The target is ribonuclease K6 from the squirrel monkey Saimiri sciureus, a member of the RNase A family. Its sequence is: IPKHLTKARWFEIQHIRPSPLQCNRAMNGINNYTQHCKPQNTFLHDSFQNVAAVCDLLSITCKNGYHNCHQSLKPVNMTDCRLTSGSYPQCRYSTAAQYKLFIIACEPPQKSDPPYNLVPVHLDSIL

The site consists mostly of loops, with a little helix and strand, and the binder is an antibody Fv. The starting design is: VH: QVQLVQSGAEVKKPGASVKVSCKAFGYTFTKHEMHWVRQAPGQGLEWVGWINGNNGETNYAQKFQGRVTMTRDTSISTAYMELSRLRSDDTAVYYCARYSIGPYAADIWGQGTMVTVSS VL: DIQMTQSPSSVSASVGDRVTIACRASESIRNFLNWYQQRPGKAPQLLIYAADYLHSGVPSRFSGSGSGTDFTLTINSLQPEDFATYYCQQAGRPPLTFGGGTKLEIK

Computed backbone of the complex, before any changes:
Amino acid sequence: IPKHLTKARWFEIQHIRPSPLQCNRAMNGINNYTQHCKPQNTFLHDSFQNVAAVCDLLSITCKNGYHNCHQSLKPVNMTDCRLTSGSYPQCRYSTAAQYKLFIIACEPPQKSDPPYNLVPVHLDSIL
Amino acid sequence: QVQLVQSGAEVKKPGASVKVSCKAFGYTFTKHEMHWVRQAPGQGLEWVGWINGNNGETNYAQKFQGRVTMTRDTSISTAYMELSRLRSDDTAVYYCARYSIGPYAADIWGQGTMVTVSS
Amino acid sequence: DIQMTQSPSSVSASVGDRVTIACRASESIRNFLNWYQQRPGKAPQLLIYAADYLHSGVPSRFSGSGSGTDFTLTINSLQPEDFATYYCQQAGRPPLTFGGGTKLEIK
């Protein structure tokens, strides 16, 4: 997690884009923080507020066995970005649209996070 | 006012079964898990398992697999824990507790049900 | 299973003292650590969740700290009603195991 970012803010930077975007441009916002080409990333085309509301649903088991995951009730539009060539800063990605359910891990907010009961911190899987 | 009210104390012989009830008041039963925790006399707390109030899915500690069954009746906001093939070391107070998603913790507890297993 | 080890198992203290109780997990549980208080003859009550969040209605003399494997409950300026047994619980991965408890007694 980049310095001075909360887990929830980093989740938002990586995974929330209200409308479809070109992966080569959108991935710059992530790769500039980490100084390398992230191999794969999914952007959810919805608001942070709507995605965070999924944290209010009953919990399910995450891939790592923790019980702080929550599954969306409805599919959302999303974009799958996969690294095809290049090295930082010239990362080249394929772009694929999808319409799927998602599972997020949630935690209590950190000091500077929005005052929700829980905030999303990790995208666990797509269904 | 949010509360959990459990069924009364039980005295059982080894080999029998016991079914403890836990009725919820003051909150939406189907939006929470119900956890069961036991405490043998003079001992610490031991997690038994949970039941999802909405869909009835369960998770049991391995120690109780095959002997415990958790159910619920959403029409009366009640959870149940049944423990079979009782042994003397099952003598304990059995608590139900509402597990709240916000804190991921047991924030409301029932009063406890003493189950005594003796020959 | 994740084992939770509390220390000390008991502590004697006077009203007004500062008391510290430790809890150690056998593997990292991040901040998924709860503290409960149990007064004699009563059901447990939630004190702290997510390692350092005070539950509603809990006096500010209680505080929690730690992450990963090592956690601490601190009671500042001990009051008569604080003489009880304290349990930690990991809340990350089932089974959601408790520590063995720390009995706080009046000296």

None of these antibodies has been made or assayed, so all structures and outcomes are predictions. Numbering runs sequentially along each chain. Antibody residues are marked heavy or light, and all others belong to the target.

At the start, heavy E33 hydrogen bonds to S59 and H67, heavy W50 rests against H67, and heavy I101 against L58. Heavy Y104 lies among N68, H70 and L118, hydrogen bonding to H70. Light S28, R30, F32 and R93 surround target Y66, light R30 forms a salt bridge with E107, and light G92 pairs its backbone with that of H67. Light A50 and light Y53 cover P108. Each new design is built from the working design, the best so far, and compared with it.

Design 1 combines heavy G102I with light S28W/R30F/P94L, and predicted affinity falls sharply. The mutations remove the charge paired with E107 and add bulk where light S28 made a backbone hydrogen bond with Y66. The antibody can no longer be placed reliably, so the new contacts are unknown.

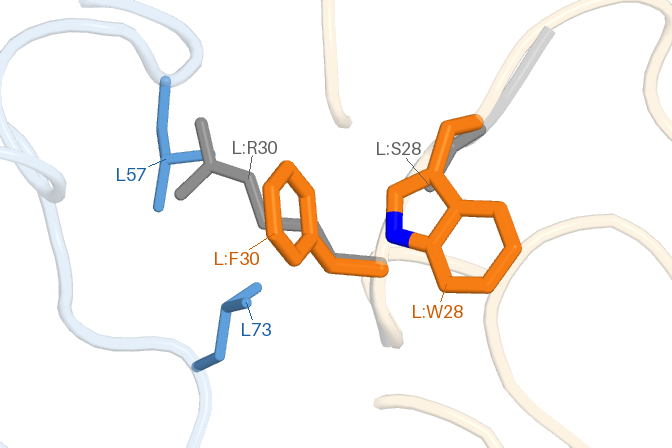
Light R30F and light S28W appear near target L57 and L73 with the old binder laid onto the new pose, old side chains in gray, new ones in orange and target residues in blue. Each close-up shows one of several predicted models, with close polar atoms joined by dashes; the text counts only contacts that most of the models share.

Design 2, heavy I101R with light R30D/Y53H/P94T, scores below the starting design. Heavy R101 exchanges the nonpolar contact with L58 for a hydrogen bond to the D56 backbone, while light H53 keeps the tyrosine's contacts. Light D30 puts a negative charge beside E107, so repulsion is a plausible cause, though it is not isolated.

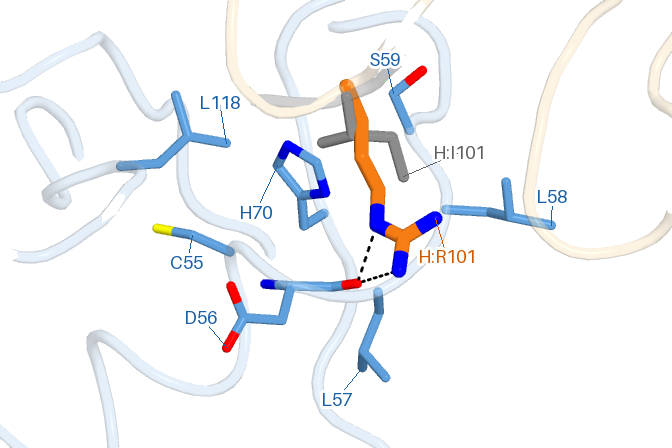
Heavy I101R is shown with target C55 through S59, H70 and L118.

In design 3, light R93K raises predicted affinity slightly. Lysine lies against G65 and Y66 as arginine did and keeps the positive charge, so the contacts do not explain the small gain. This becomes the working design.

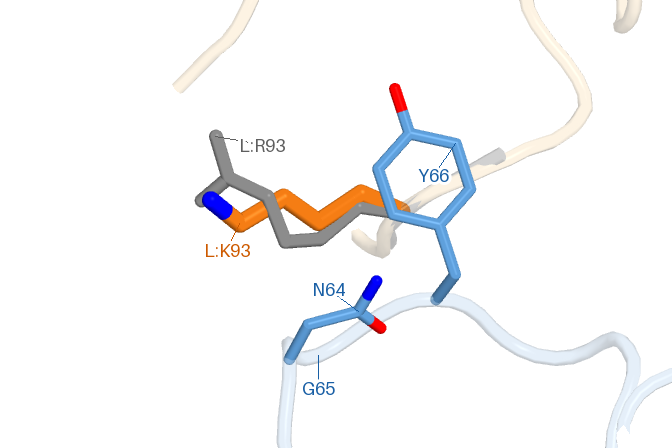
Light R93K is shown beside target N64, G65 and Y66.

Design 4, heavy K31W/E33V/N54F, is predicted to be strongly deleterious. Valine cannot supply the glutamate's hydrogen bonds to S59 and H67, and large aromatics replace polar residues that only grazed L58. No dependable binding geometry emerges to show which change matters most.

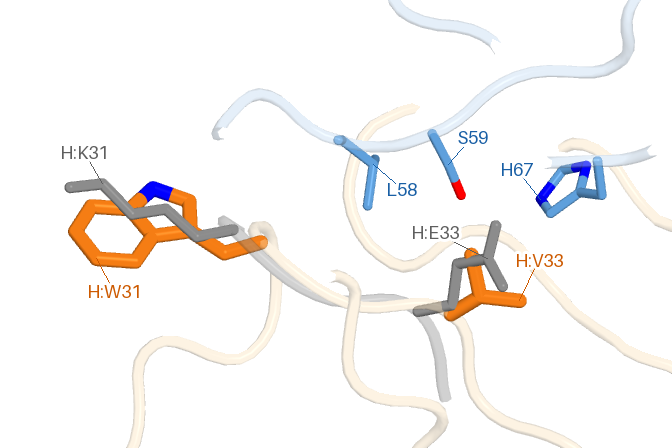
Heavy E33V and heavy K31W are drawn with target L58, S59 and H67.

With heavy I101P/A105K/A106L and light P94S, design 5 scores below the working design. Heavy I101 sat against D56, L57 and L58, whereas proline only skims the surface. Heavy positions 105 and 106 make no lasting target contact before or after, and light S94 stays peripheral. Nearby, heavy E33 loses its bond to S59 and heavy Y104 its packing against H70, suggesting that the altered loop sits differently.

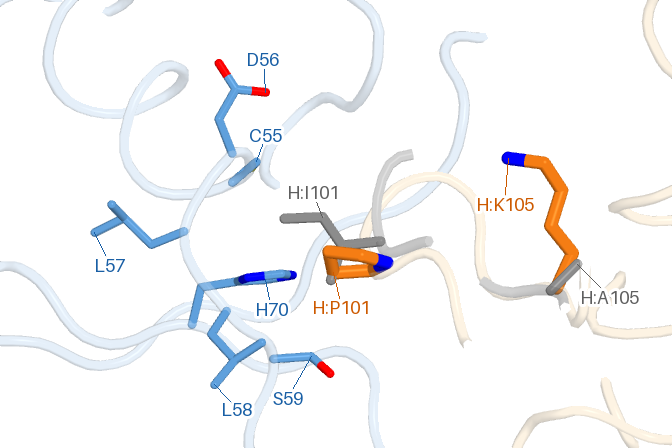
Heavy I101P and heavy A105K appear with target C55 through S59 and H70.

Design 6 carries heavy E33R alone and is predicted to be neutral. Despite the reversed charge, arginine still hydrogen bonds to S59 and H67, and it also leans on L58 and H67, while heavy Y104 loses packing against H70. Serine and histidine can both donate and accept hydrogen bonds, which may explain the tolerance. Glutamate is retained.

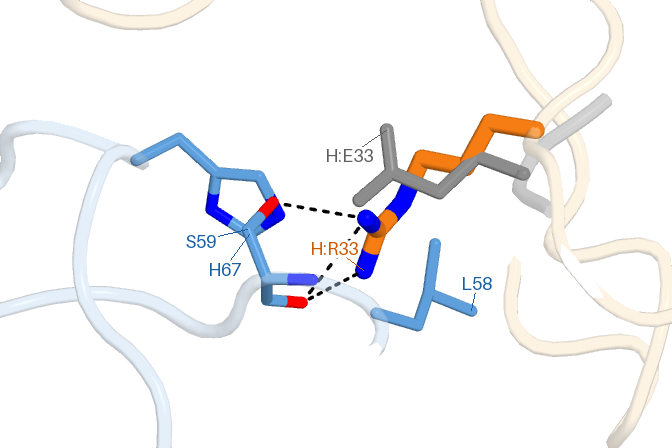
Heavy E33R is shown with target L58, S59 and H67.

Light A50W, in design 7, is predicted to stabilize the complex. Alanine scarcely reached P108 in the working design, but tryptophan lies across both E107 and P108. A proline ring is a good partner for a flat aromatic face, and the added packing probably accounts for the gain. The mutation is carried forward.

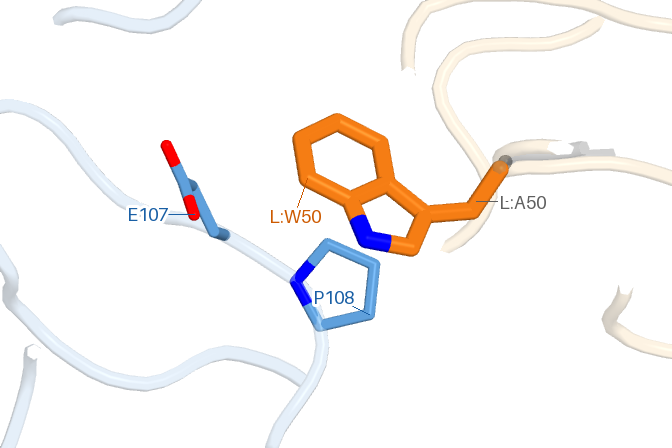
Light A50W is shown beside target E107 and P108.

Design 8 joins heavy I101P to light W50A/P94S/L96F, and predicted affinity holds about level. Light A50 gives up the contact with E107, and heavy P101 meets H70 instead of L58. Light F96 reaches H67, which leucine did not, and the heavy G102 backbone gains a hydrogen bond to N117. Gains and losses may cancel, and the working design stands.

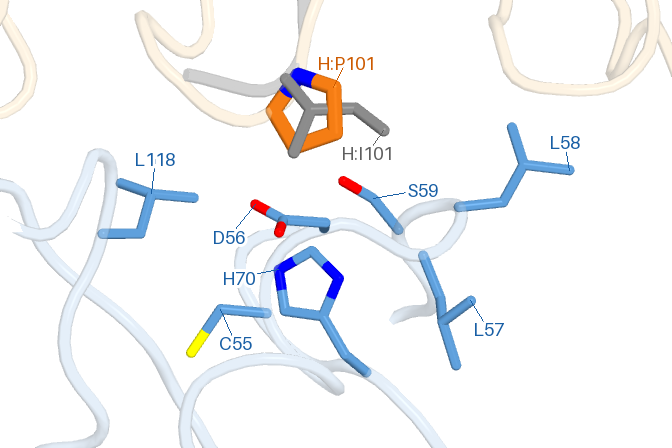
Heavy I101P is drawn among target C55 through S59, H70 and L118.

For design 9, heavy I101R/G102S with light G92K, predicted affinity drops steeply. Heavy R101 bonds to the D56 backbone, heavy S102 bonds to N117, and light K92 meets Y66 while keeping its backbone bond to H67. However, light S28 and light K93 lose their hold on Y66. Replacing glycines may strain or crowd the loops, at a cost that the new contacts do not repay.

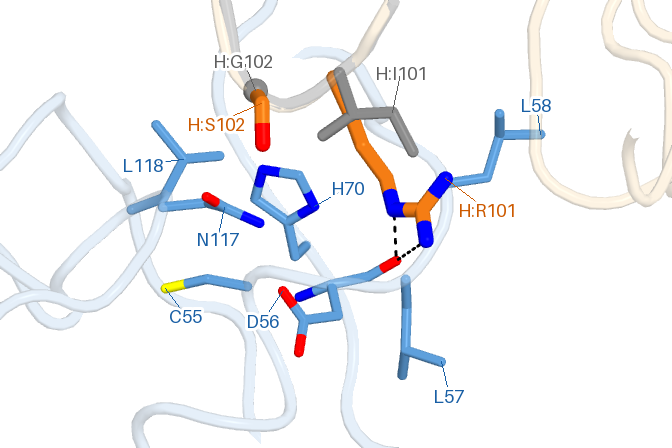
Heavy I101R and heavy G102S appear with target C55 through L58, H70, N117 and L118.

Design 10, heavy E33T, is predicted to be deleterious. Threonine only brushes L58, and the hydrogen bonds to S59 and H67 disappear. Since arginine is tolerated here, the position appears to need a polar side chain long enough to reach these partners, with the sign of its charge mattering less.

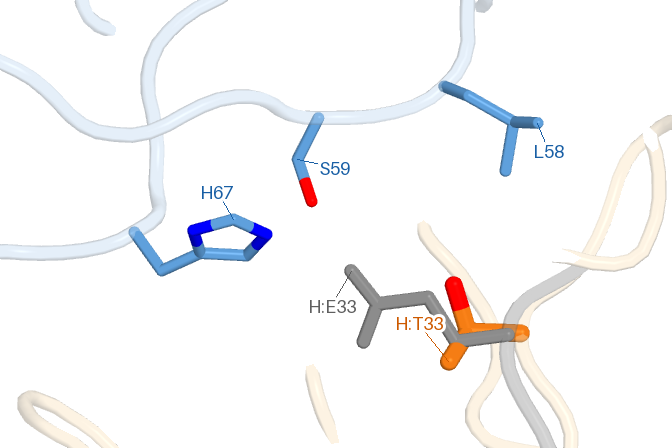
Heavy E33T is shown with target L58, S59 and H67.

Design 11 pairs heavy I101P with light W50A/P94S and scores far below the working design. The tryptophan's contact with E107 is gone, heavy P101 makes only glancing contacts, and heavy Y104 loses a hydrogen bond to the C106 backbone. Design 8 differs only in having light L96F, yet holds level. That isolates a large predicted benefit from the phenylalanine in this background, probably through its contact with H67.

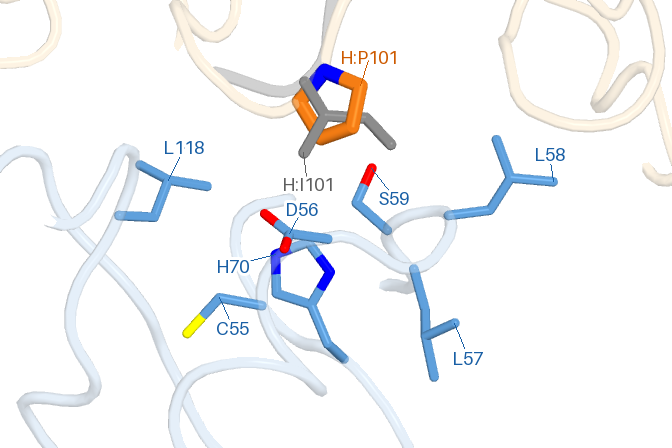
Heavy I101P is shown with target C55 through S59, H70 and L118.

Heavy W50N leaves predicted affinity essentially unchanged in design 12. Asparagine gives up most of the tryptophan's contact with H67, but light P94 settles against H67 and heavy N52 against L58, perhaps compensating. The mutation is not kept.

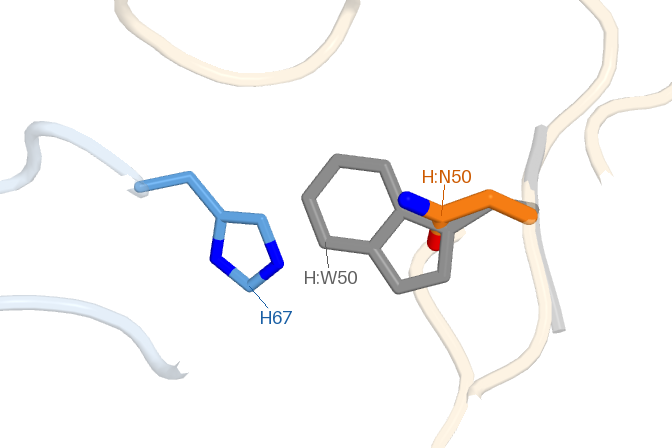
Heavy W50N is shown beside target H67.

Design 13, heavy Y99S/I101P with light Y53R, is predicted to be beneficial. Heavy position 99 has no persistent target contact in either form, and heavy P101 trades packing against L58 for faint contacts spread over the surrounding patch. Light R53 keeps the tyrosine's hydrogen bond to the P109 backbone but not its packing against P108. These contacts do not explain the gain, though a change in loop shape might. All three mutations enter the working design.

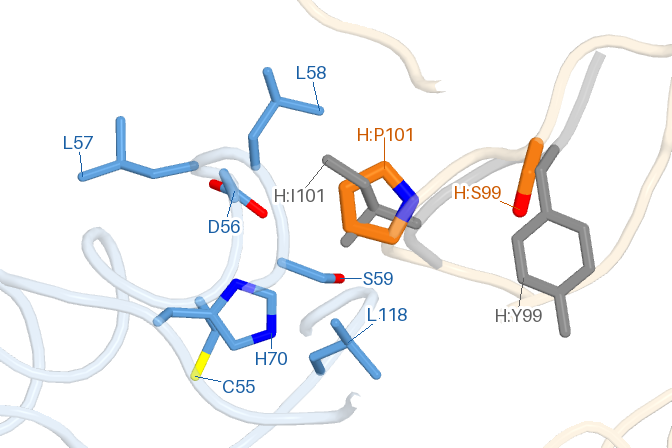
Heavy I101P and heavy Y99S are drawn with target C55 through S59, H70 and L118.

Heavy P101R with light W50A/R53H/A91F, design 14, is predicted to destabilize the complex greatly. Heavy R101 bonds to the backbones of D56 and L57, and light F91 finds no steady partner on the target. Meanwhile, light A50 surrenders the packing against E107 and P108, and light H53 the bond to P109. Loosening this whole stretch probably contributes.

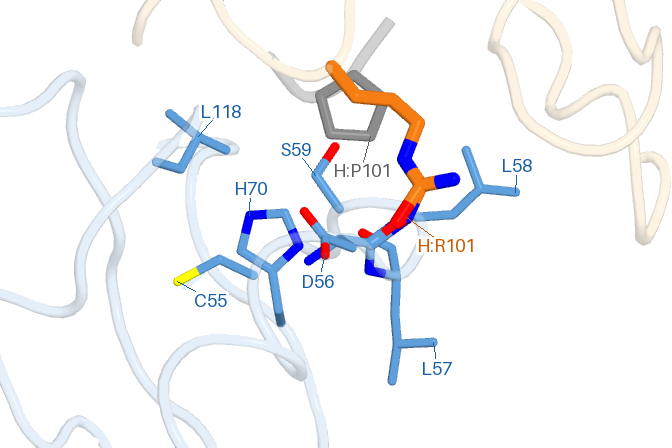
Heavy P101R appears among target C55 through S59, H70 and L118.

Design 15, light R53I, scores level with the working design. Isoleucine exchanges the hydrogen bond to P109 for nonpolar contact with P108, while heavy E33 regains its bond to S59 and light R30 its salt bridge with E107. Either way of engaging these prolines seems acceptable, and arginine stays.

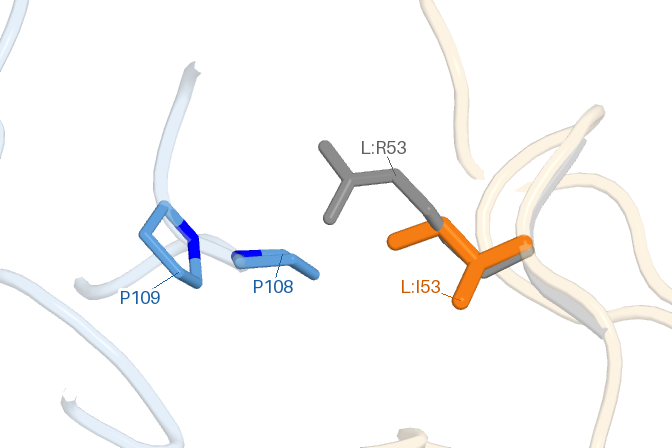
Light R53I is shown beside target P108 and P109.

In design 16, heavy K31V/P101V with light R53K, predicted affinity falls. Heavy V31 grazes L58 as lysine did, heavy V101 sits more firmly against D56 than proline did, and light K53 keeps the P109 bond while adding contact with P108. The interface looks no poorer, so the contacts leave the loss unexplained.

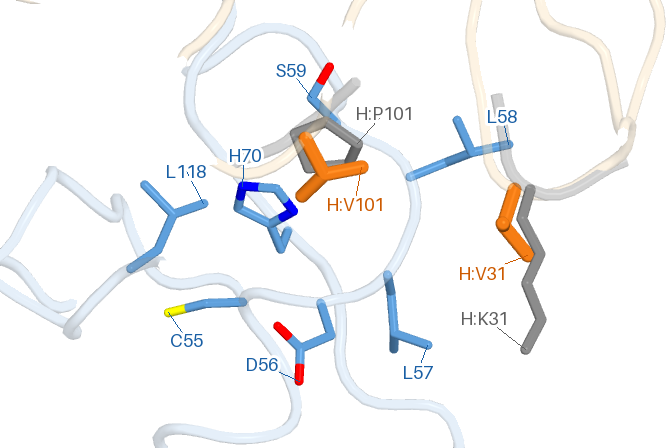
Heavy P101V and heavy K31V appear with target C55 through S59, H70 and L118.

Design 17, light N31R/A91F/P94T/L96F, scores slightly above the working design and replaces it. Of the new side chains, only light F96 steadily meets the target, resting against H67 where leucine made no lasting contact. Heavy Y104 also gains packing against C106. Designs 8 and 11 make light F96 a likely contributor, but its share is not isolated here.

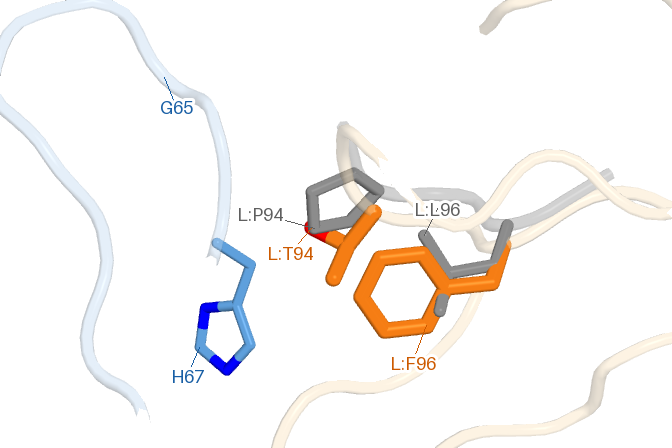
Light L96F and light P94T are drawn with target G65 and H67.

Light W50M lowers predicted affinity in design 18. Methionine still covers P108 but no longer E107, and new contact between light R53 and P108 does not make up the difference. A flexible chain seems a poor substitute for the broad, rigid tryptophan ring.

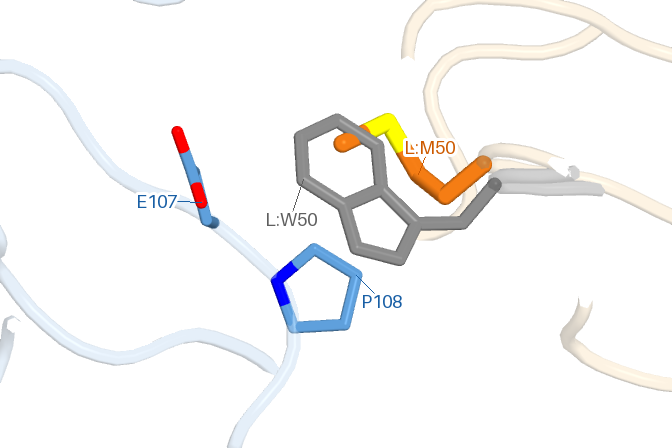
Light W50M is shown beside target E107 and P108.

The best overall is design 17, with predicted affinity far above the start and a confidently modelled interface. It carries heavy Y99S/I101P and light N31R/A50W/Y53R/A91F/R93K/P94T/L96F. Its sequence is: VH: QVQLVQSGAEVKKPGASVKVSCKAFGYTFTKHEMHWVRQAPGQGLEWVGWINGNNGETNYAQKFQGRVTMTRDTSISTAYMELSRLRSDDTAVYYCARSSPGPYAADIWGQGTMVTVSS VL: DIQMTQSPSSVSASVGDRVTIACRASESIRRFLNWYQQRPGKAPQLLIYWADRLHSGVPSRFSGSGSGTDFTLTINSLQPEDFATYYCQQFGKTPFTFGGGTKLEIK

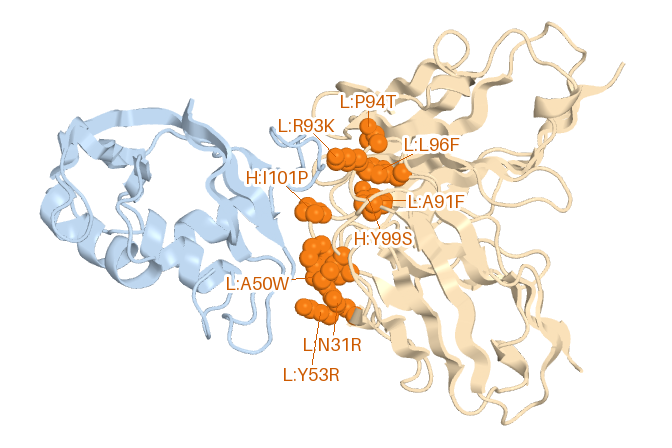
The whole final complex is shown with the target in pale blue, the binder in pale orange and side chains that differ from the start as orange spheres.

Against this target, the predictions favor aromatic packing combined with well-placed hydrogen bonds. The clearest preferences are tryptophan at light 50, spanning E107 and P108, phenylalanine at light 96 against H67, and a long polar side chain at heavy 33 that also reaches H67. Heavy Y104 and light F32 contribute further aromatic contacts around N68, though neither is varied. Light S28, R30, G92 and K93 hold the target loop from G65 to H67. Light 53 accepts arginine or isoleucine, heavy 50 tolerates asparagine, and proline at heavy 101 appears in a gain only alongside heavy Y99S and light Y53R.

The predictions disfavor shortening heavy 33 or shrinking light 50. With less certainty, because these changes come only in combinations, they also argue against an acid at light 30 near E107, arginine at heavy 101, replacing the glycines at heavy 102 and light 92, and adding several bulky hydrophobic residues at the rim of the site.